# Side-chain preferences at the interface of a minibinder and a MarR family regulator

The target was a MarR family winged helix-turn-helix transcriptional regulator from Actinomycetes. Its binding site was largely helical, combining aliphatic and aromatic side chains with charged ones. Nothing was tested at the bench: all structures and changes in binding were computational predictions.

Target sequence: MTQLHVMRARQLFRDLGLHPGHELLMMYLWDTGPRRQSDLAAAFDTDSASMTRTVQRLERAGFVRRRPDPSDGRATLVETTPAGMALRGQVEKLWADLEDVTTGDMTQDERRVLLHGLERVEDNLAARQRPDPASAD

Starting minibinder, 76 residues: SEEARELLYEEMKEAFREAKKRFPGKPELGRLKFLRNELKKAYKRGDIERMEYWLRRFIYLFGIWVAEAEEEEENQ

Here is the predicted structure of the unmutated complex.
Amino acid sequence: MTQLHVMRARQLFRDLGLHPGHELLMMYLWDTGPRRQSDLAAAFDTDSASMTRTVQRLERAGFVRRRPDPSDGRATLVETTPAGMALRGQVEKLWADLEDVTTGDMTQDERRVLLHGLERVEDNLAARQRPDPASAD
Amino acid sequence: SEEARELLYEEMKEAFREAKKRFPGKPELGRLKFLRNELKKAYKRGDIERMEYWLRRFIYLFGIWVAEAEEEEENQ
């Protein structure tokens, strides 16, 4: 991935008020609903201190809030706010904009590099579609 | 197709091997692991379009974090 594409992605995340990677926690919460902070740490294979810092950043940004779990007052539930729910469309637009930027600003050679993996897969599939000689008889 | 599904899965496994070398024990690796796990779910369903979706997200985030780490090293 080119340095220009990385800088564009960082700018788009900054415009949303998100650190790159924090959108994954939001995506998880949009799908699951409220989760214990310990469940988030397990889902992302990270320690509780690192997850606490991430949740705090999202809370300061207004995208989540924390509350005690009614079934266990020692546990903390993390849930999306209305602003955090509205973020879903903006995150999908961010990724769509990155795709448009790569198409509009890329040279033909850069575009070919990006698509090379897909072309290799398609070429391998075409080569493997030969008729079985035993069945053809 | 079965071959396309397998090739994308192998590509994700290779990308994750590189991530383990670059970010051992870092929170970034856990987030990249989440993306690999989502690709595995799509793999089991045969959803190649969704596998490509997760792989693209992986590549972009990995690139961002590598660039950020290199900037931090240069500023020391």

Initially, binder helix 2 lay against target Leu24, Tyr28, Phe44 and Asp45, while helix 3 reached target Arg10, Pro20 and Trp95. Each trial introduced mutations into the best binder so far, termed the parent sequence, which was replaced only when a variant improved on it.

## Helix 3 and the target's N-terminal region

Trial 1 combined p.Glu3Asp and p.Ile64Leu. Binder Glu3 had no lasting partner, whereas Ile64 rested on target Ala9 and Pro20. With both mutations in place, predicted binding was weaker than for the parent sequence. Leu64 kept those partners and Asp3 formed a salt bridge with target Arg128, but binder Leu61 lost target Pro20. Leucine's different branching may have disturbed the neighbouring packing.

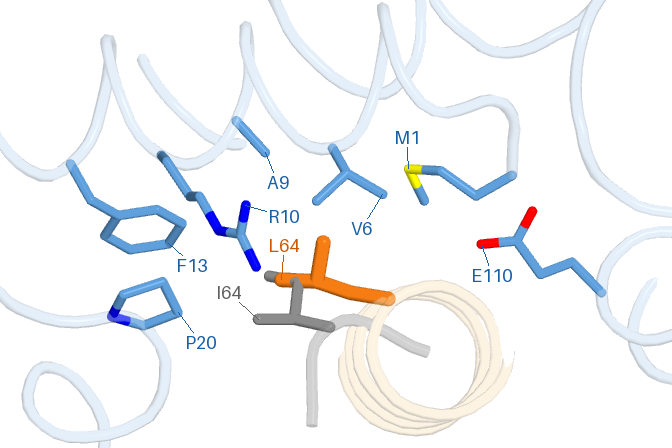
The p.Ile64Leu site, with the old side chain gray, the new one orange, and target residues including Ala9 and Pro20 blue. Only one of the repeated predictions is pictured each time, with dashes for its possible hydrogen bonds; the text counts only contacts that most of the models share.

Trial 2 paired p.Phe34Met with p.Ile64Tyr. Binder Phe34 had contacted target Leu24, Tyr28 and Phe44, and Ile64 target Ala9 and Pro20. Following these mutations, the modelled complex was about equally stable. Both replacements retained those contacts, and Tyr64 added target Val6 and a hydrogen bond to Arg10. Losses elsewhere, including binder Arg31's hydrogen bond to target Thr54, may have offset the additions.

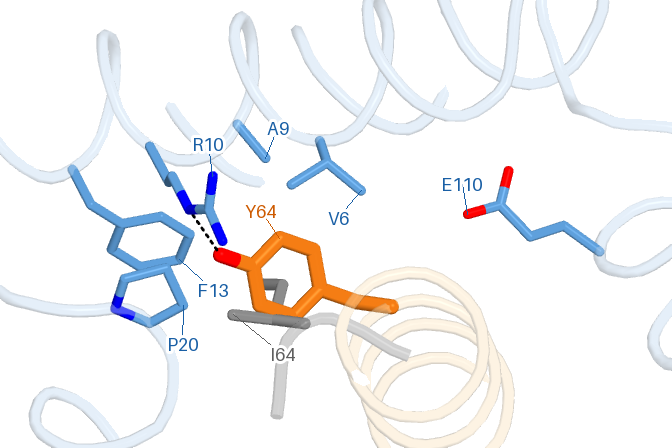
Mutation p.Ile64Tyr beside target Val6, Ala9, Arg10 and Pro20.

Trial 3 introduced p.Arg56Asn and p.Tyr60His. Binder Arg56 had only grazed target Glu99 and Leu118, while Tyr60 lay against target Met1, Trp95 and Leu98. Judged against the parent sequence, the variant's predicted hold was firmer, and both mutations were carried forward. The binder shifted, and both new residues met target Met106. Asn56 hydrogen-bonded to target Arg111, and His60 to target His5 while retaining Trp95 and Leu98. On helix 1, binder Glu11 engaged target Gln108 and Arg111. Removing a positive charge plausibly eased the approach to Arg111, although neither mutation was tested alone.

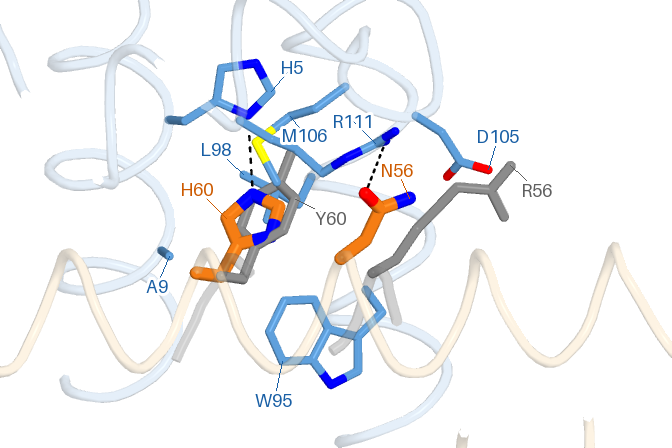
Mutations p.Arg56Asn and p.Tyr60His with target His5, Trp95, Met106 and Arg111.

## Helices 1 and 3 around target Arg111 and Arg10

Trial 4 made p.Glu52Lys and p.Arg57Phe. Binder Glu52 had sat near the like-charged target Asp105, and Arg57 against target Trp95. With these in place, binding was predicted to be far weaker. No reliable arrangement of the complex emerged, so new contacts could not be assigned. Lysine might have been repelled by target Arg111, and phenylalanine could not offer tryptophan the cation–π attraction available to arginine.

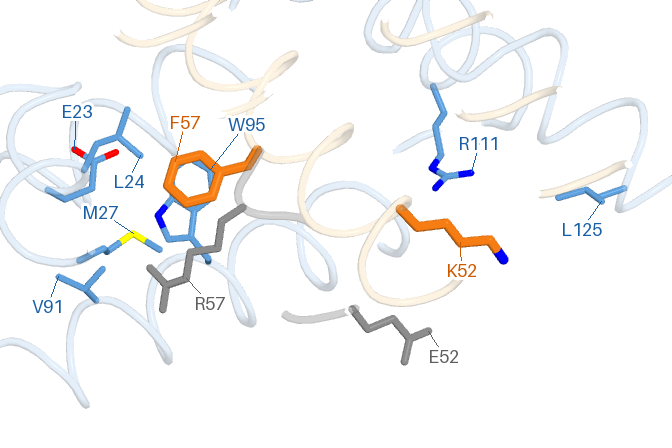
Mutations p.Glu52Lys and p.Arg57Phe with target Glu23, Trp95 and Arg111.

Trial 5 combined p.Glu11Leu and p.Asn56Arg. Binder Glu11 had hydrogen-bonded to target Gln108 and paired with Arg111, while Asn56 met target Met106 and Arg111. Following the mutations, the computed complex was far less stable, and the binder could not be placed with confidence. Exchanging these polar partners of Arg111 for a hydrocarbon and a positive charge probably removed an anchor.

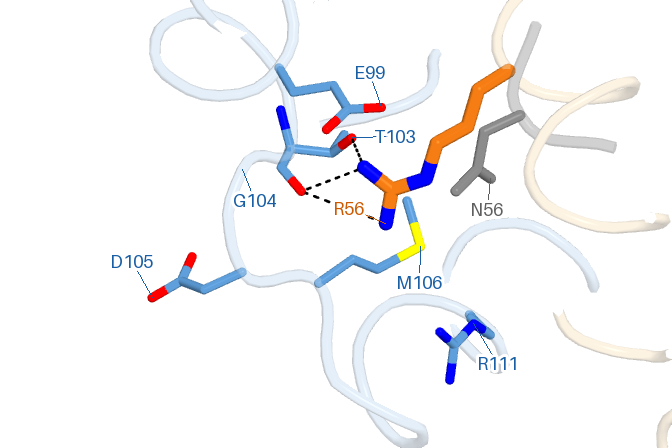
Mutation p.Asn56Arg near target Asp105, Met106 and Arg111.

Trial 6 comprised p.Glu18Gln, p.Ile64Leu and p.Glu68Leu. Binder Glu18 had touched target Leu115 and His116; Ile64 sat among target Ala9, Arg10, Phe13 and Pro20; and Glu68 skirted target Arg10 and Pro20. Relative to the parent sequence, the expected hold was far looser, with no dependable binding geometry. Leu64 had now appeared in two setbacks, suggesting a poor fit, though always alongside other mutations.

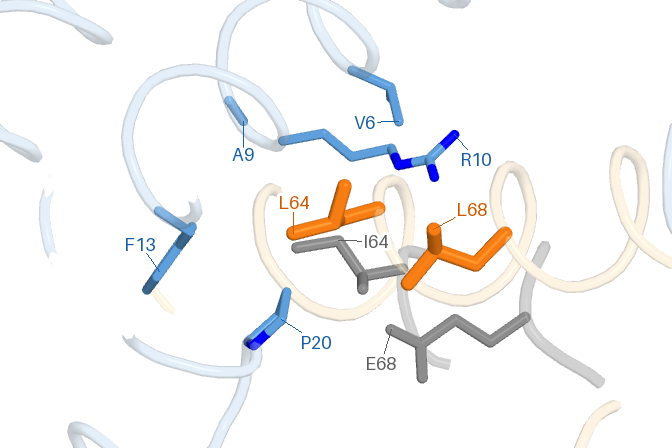
Mutations p.Ile64Leu and p.Glu68Leu with target Ala9, Arg10, Phe13 and Pro20.

Trial 7 introduced p.Phe34Tyr, p.Ile59Leu and p.Glu68Asp. Binder Phe34 had contacted target Tyr28 and Phe44, and Ile59 target Met106, Arg111, Leu114 and Leu115, while Glu68 was peripheral. With all three in place, predicted binding was about the same. Tyr34 kept its partners, Leu59 lost steady contact, and Asp68 formed a salt bridge with target Arg10. This bridge, and another between binder Arg57 and target Glu99, may have compensated for the lost packing.

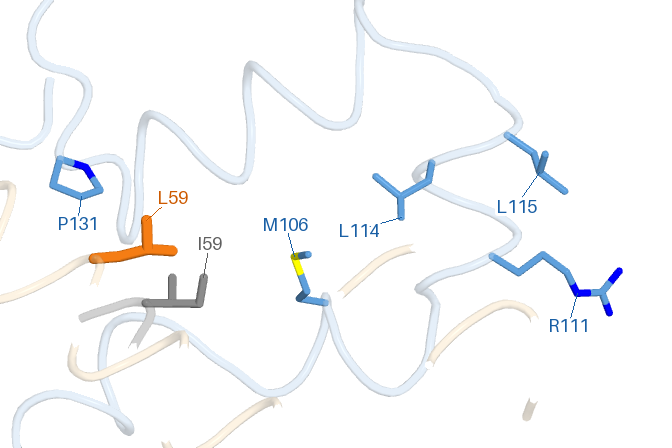
Mutation p.Ile59Leu with target Met106, Arg111, Leu114 and Leu115.

Trial 8 joined p.Glu11Leu to the reversions p.Asn56Arg and p.His60Tyr. Binder Glu11 and Asn56 had shared target Arg111, and His60 had touched target His5, Trp95, Leu98 and Met106. Following these mutations, the modelled complex was much less stable. The binder moved, leaving Leu11 without a steady partner and Arg56 only brushing the target, while Tyr60 met target Trp95, Leu98 and Thr102. As in trial 5, loss of the polar network around Arg111 was a likely cause.

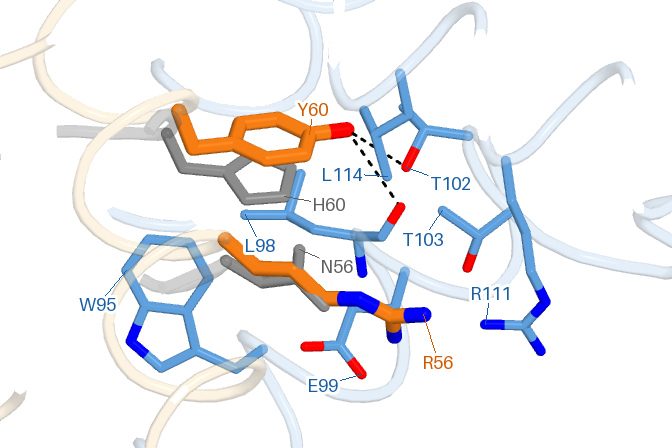
Mutations p.Asn56Arg and p.His60Tyr with target Trp95, Leu98, Glu99 and Thr102.

Trial 9 made p.Leu55Val and p.Asn56Gly. Both original residues had contacted target Arg111, and Asn56 also target Met106. Judged against the parent sequence, the predicted hold was much looser, and no trustworthy placement was found. Glycine has no side chain to offer a hydrogen bond, and both replacements favor helices less than their predecessors, so helix 3 itself may have suffered.

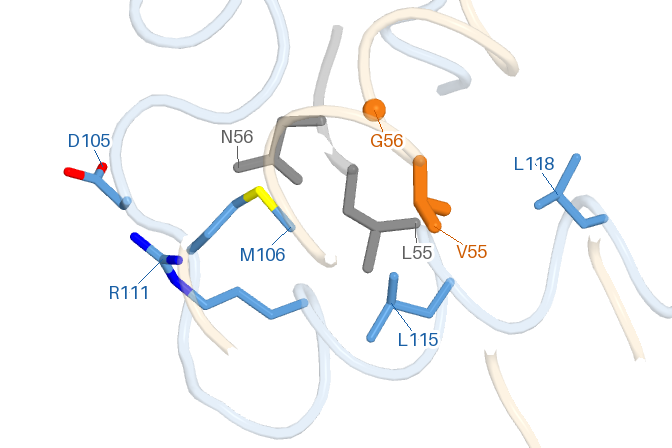
Mutations p.Leu55Val and p.Asn56Gly near target Met106, Arg111 and Leu115.

## The target's Leu24 and Trp95 surfaces

Trial 10 combined p.Leu7Ala, p.Arg31Phe and p.His60Val. Binder Leu7 had no persistent contact, Arg31 touched target Gly21 and hydrogen-bonded to Thr54, and His60 bonded to target His5 beside Trp95, Leu98 and Met106. With these in place, computed binding was stronger, and the variant became the parent sequence. Phe31 spread across target Gly21, His22, Leu24 and Phe44, Val60 retained target Trp95 and Leu98, and Ala7 remained unengaged. Binder Glu52 also gained a salt bridge to target Arg111. Covering a largely nonpolar patch with an aromatic ring probably helped, although that contribution was not isolated.

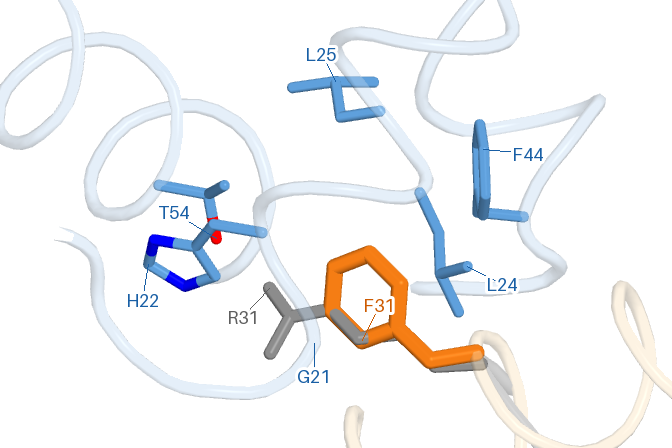
Mutation p.Arg31Phe with target Gly21, His22, Leu24, Phe44 and Thr54.

Trial 11 introduced p.Glu52Arg, p.Val60Trp and p.Ile64Thr. Binder Glu52 had paired with target Arg111, Val60 touched target Trp95 and Leu98, and Ile64 target Ala9, Arg10, Phe13 and Pro20. Following the mutations, the complex was predicted to be far less stable. Arg52 paired with target Asp105 instead, Trp60 reached target His5 and Val6 but left Leu98, and Thr64 lost target Ala9 and Phe13. Tryptophan may have been too bulky, and threonine too small and polar, for these hydrophobic sites.

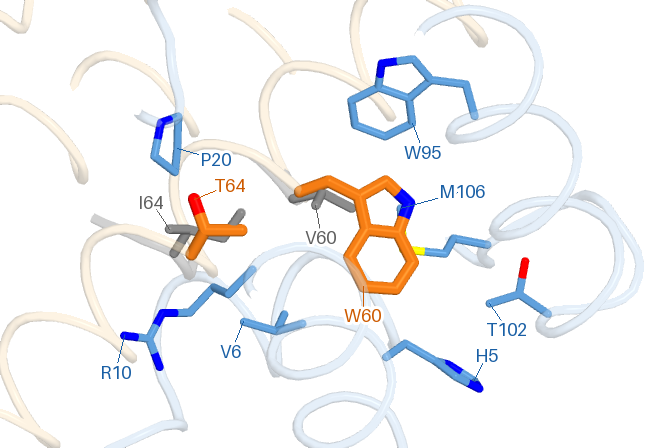
Mutations p.Val60Trp and p.Ile64Thr with target His5, Val6, Pro20 and Trp95.

Trial 12 paired p.Phe34Val with p.Asn56Tyr. Binder Phe34 had lain against target Tyr28 and Phe44, and Asn56 against target Met106 and Arg111. Compared with the parent sequence, the modelled hold was neither firmer nor looser. Val34 kept only Phe44. Tyr56 gave up Arg111 but hydrogen-bonded to target His5 and contacted Trp95, Leu98 and Met106, suggesting that broader packing could substitute for the asparagine's bond.

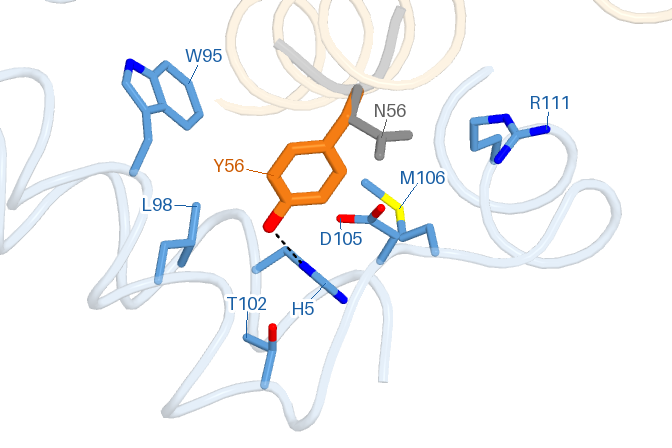
Mutation p.Asn56Tyr among target His5, Trp95, Leu98, Met106 and Arg111.

Trial 13 made p.Phe34Leu, again facing target Tyr28 and Phe44, and p.Glu71Asp, at a salt bridge with target Arg10. With both in place, expected binding was essentially unchanged. Asp71 preserved the bridge and Leu34 added target Leu24 and Met27, while binder Phe31 exchanged target Gly21 and His22 for Leu25. Position 34 thus appeared to accept varied hydrophobic shapes.

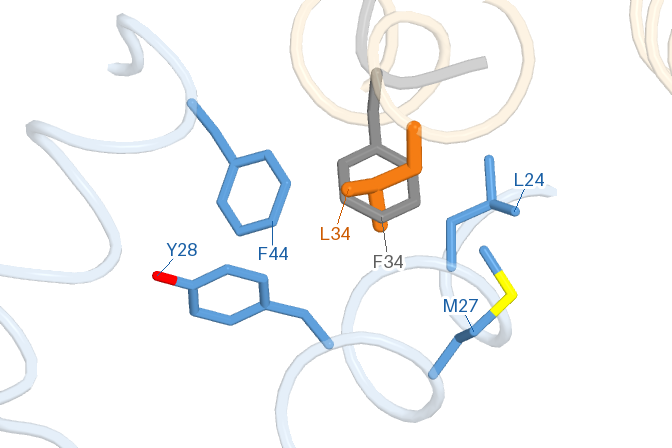
Mutation p.Phe34Leu with target Leu24, Met27, Tyr28 and Phe44.

## The flanks of helix 3

Trial 14 comprised p.Glu11Gln, p.Arg57Ser and p.Ile59Val. Binder Glu11 had engaged target Gln108 and Arg111, Arg57 target Trp95, and Ile59 target Met106, Arg111, Leu114 and Leu115. Following these mutations, the computed complex was far less stable. The binder shifted; Ser57 still touched Trp95, but Gln11 and Val59 made only glancing contacts, and binder Glu18 left target Leu115 and His116. The lost charge at position 11 and reduced bulk at 59 could both have contributed.

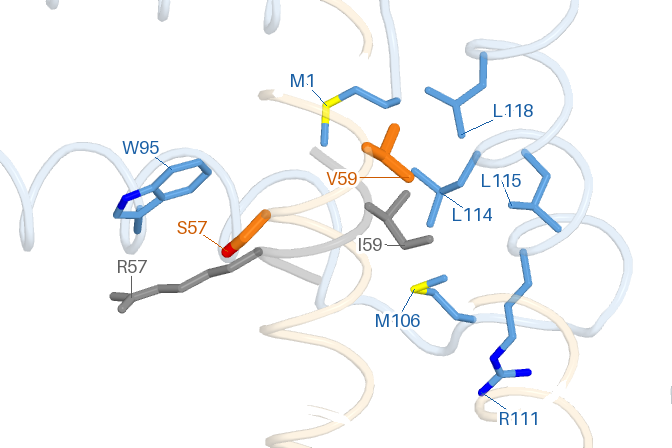
Mutations p.Arg57Ser and p.Ile59Val with target Trp95, Met106, Leu114 and Leu115.

Trial 15 introduced p.Tyr53Gln and p.Ala67Val. Binder Tyr53 had scarcely reached target Glu99, and Ala67 only brushed target Val6 and Arg10. Judged against the parent sequence, the predicted hold was firmer, and both mutations were retained. Gln53 made no lasting contact, whereas Val67 settled against target Val6 and Met7. The larger aliphatic group probably filled spare space there, though an effect of Gln53 could not be excluded.

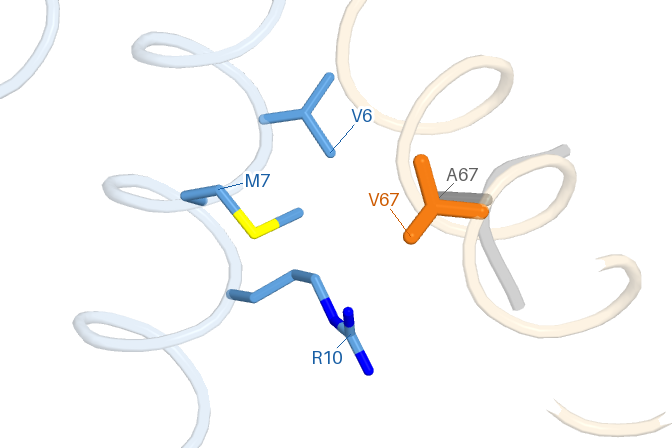
Mutation p.Ala67Val beside target Val6, Met7 and Arg10.

Trial 16 combined p.Leu55Thr and p.Ile59Val. Both original residues had touched target Arg111, with Ile59 also meeting target Met106, Leu114 and Leu115. With these in place, modelled binding was weaker. The binder repositioned, and Thr55 kept Arg111, but Val59 lost Arg111 and Leu115 while gaining target Met1. Valine may have been too short to span this patch, and threonine's low helix propensity may have added to the cost.

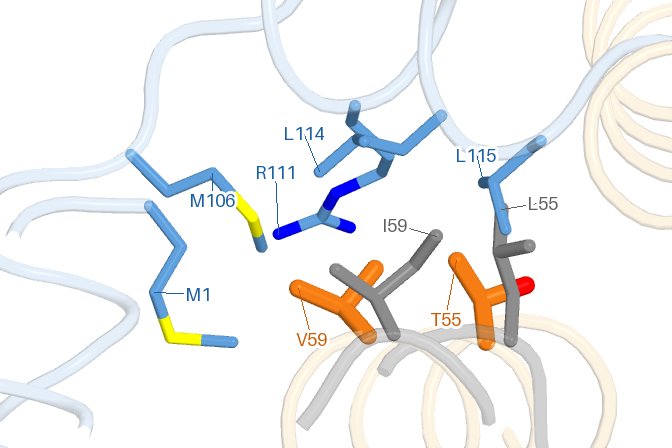
Mutations p.Leu55Thr and p.Ile59Val near target Met106, Arg111, Leu114 and Leu115, with the old binder superimposed on the new pose.

## The assembled interface

The best design came from trial 15 and was predicted to bind far more strongly than the starting minibinder, through a confidently modelled interface. It carried p.Leu7Ala, p.Arg31Phe, p.Tyr53Gln, p.Arg56Asn, p.Tyr60Val and p.Ala67Val.

Final sequence: SEEAREALYEEMKEAFREAKKRFPGKPELGFLKFLRNELKKAYKRGDIERMEQWLNRFIVLFGIWVVEAEEEEENQ

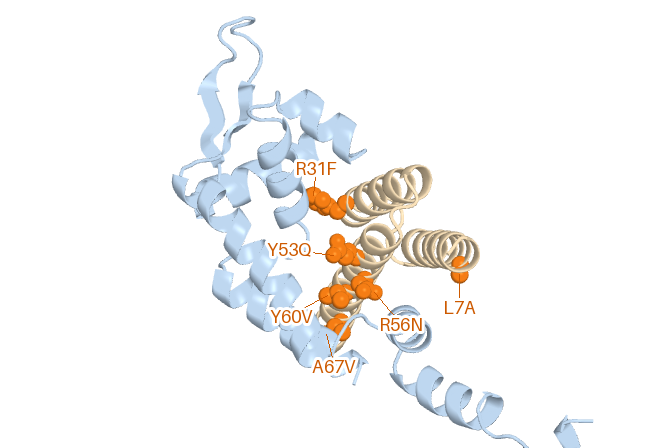
The final complex, with the target pale blue, the binder pale orange, and side chains differing from the start as orange spheres.

Because mutations always came in groups, individual preferences remained inferences. The predictions favored hydrophobic binder residues at several sites: phenylalanine at 31 against target Leu24 and Phe44, isoleucine at 59 against target Met106, Leu114 and Leu115, compact valine at 60 beside target Trp95 and Leu98, isoleucine at 64 against target Phe13 and Pro20, and valine at 67 against target Val6 and Met7. They also favored surrounding target Arg111 with binder Glu11, Glu52 and Asn56, and were compatible with either acidic residue at 71 opposite target Arg10.

Binder position 34 tolerated several hydrophobic side chains, and tyrosine at 56 or 64 and leucine at 59 were accommodated in the combinations tried. The predictions disfavored variants that removed the charge at 11, placed a positive charge at 52 or 56, replaced Leu55 or Arg57, or carried glycine at 56, valine at 59, tryptophan at 60, or leucine or threonine at 64.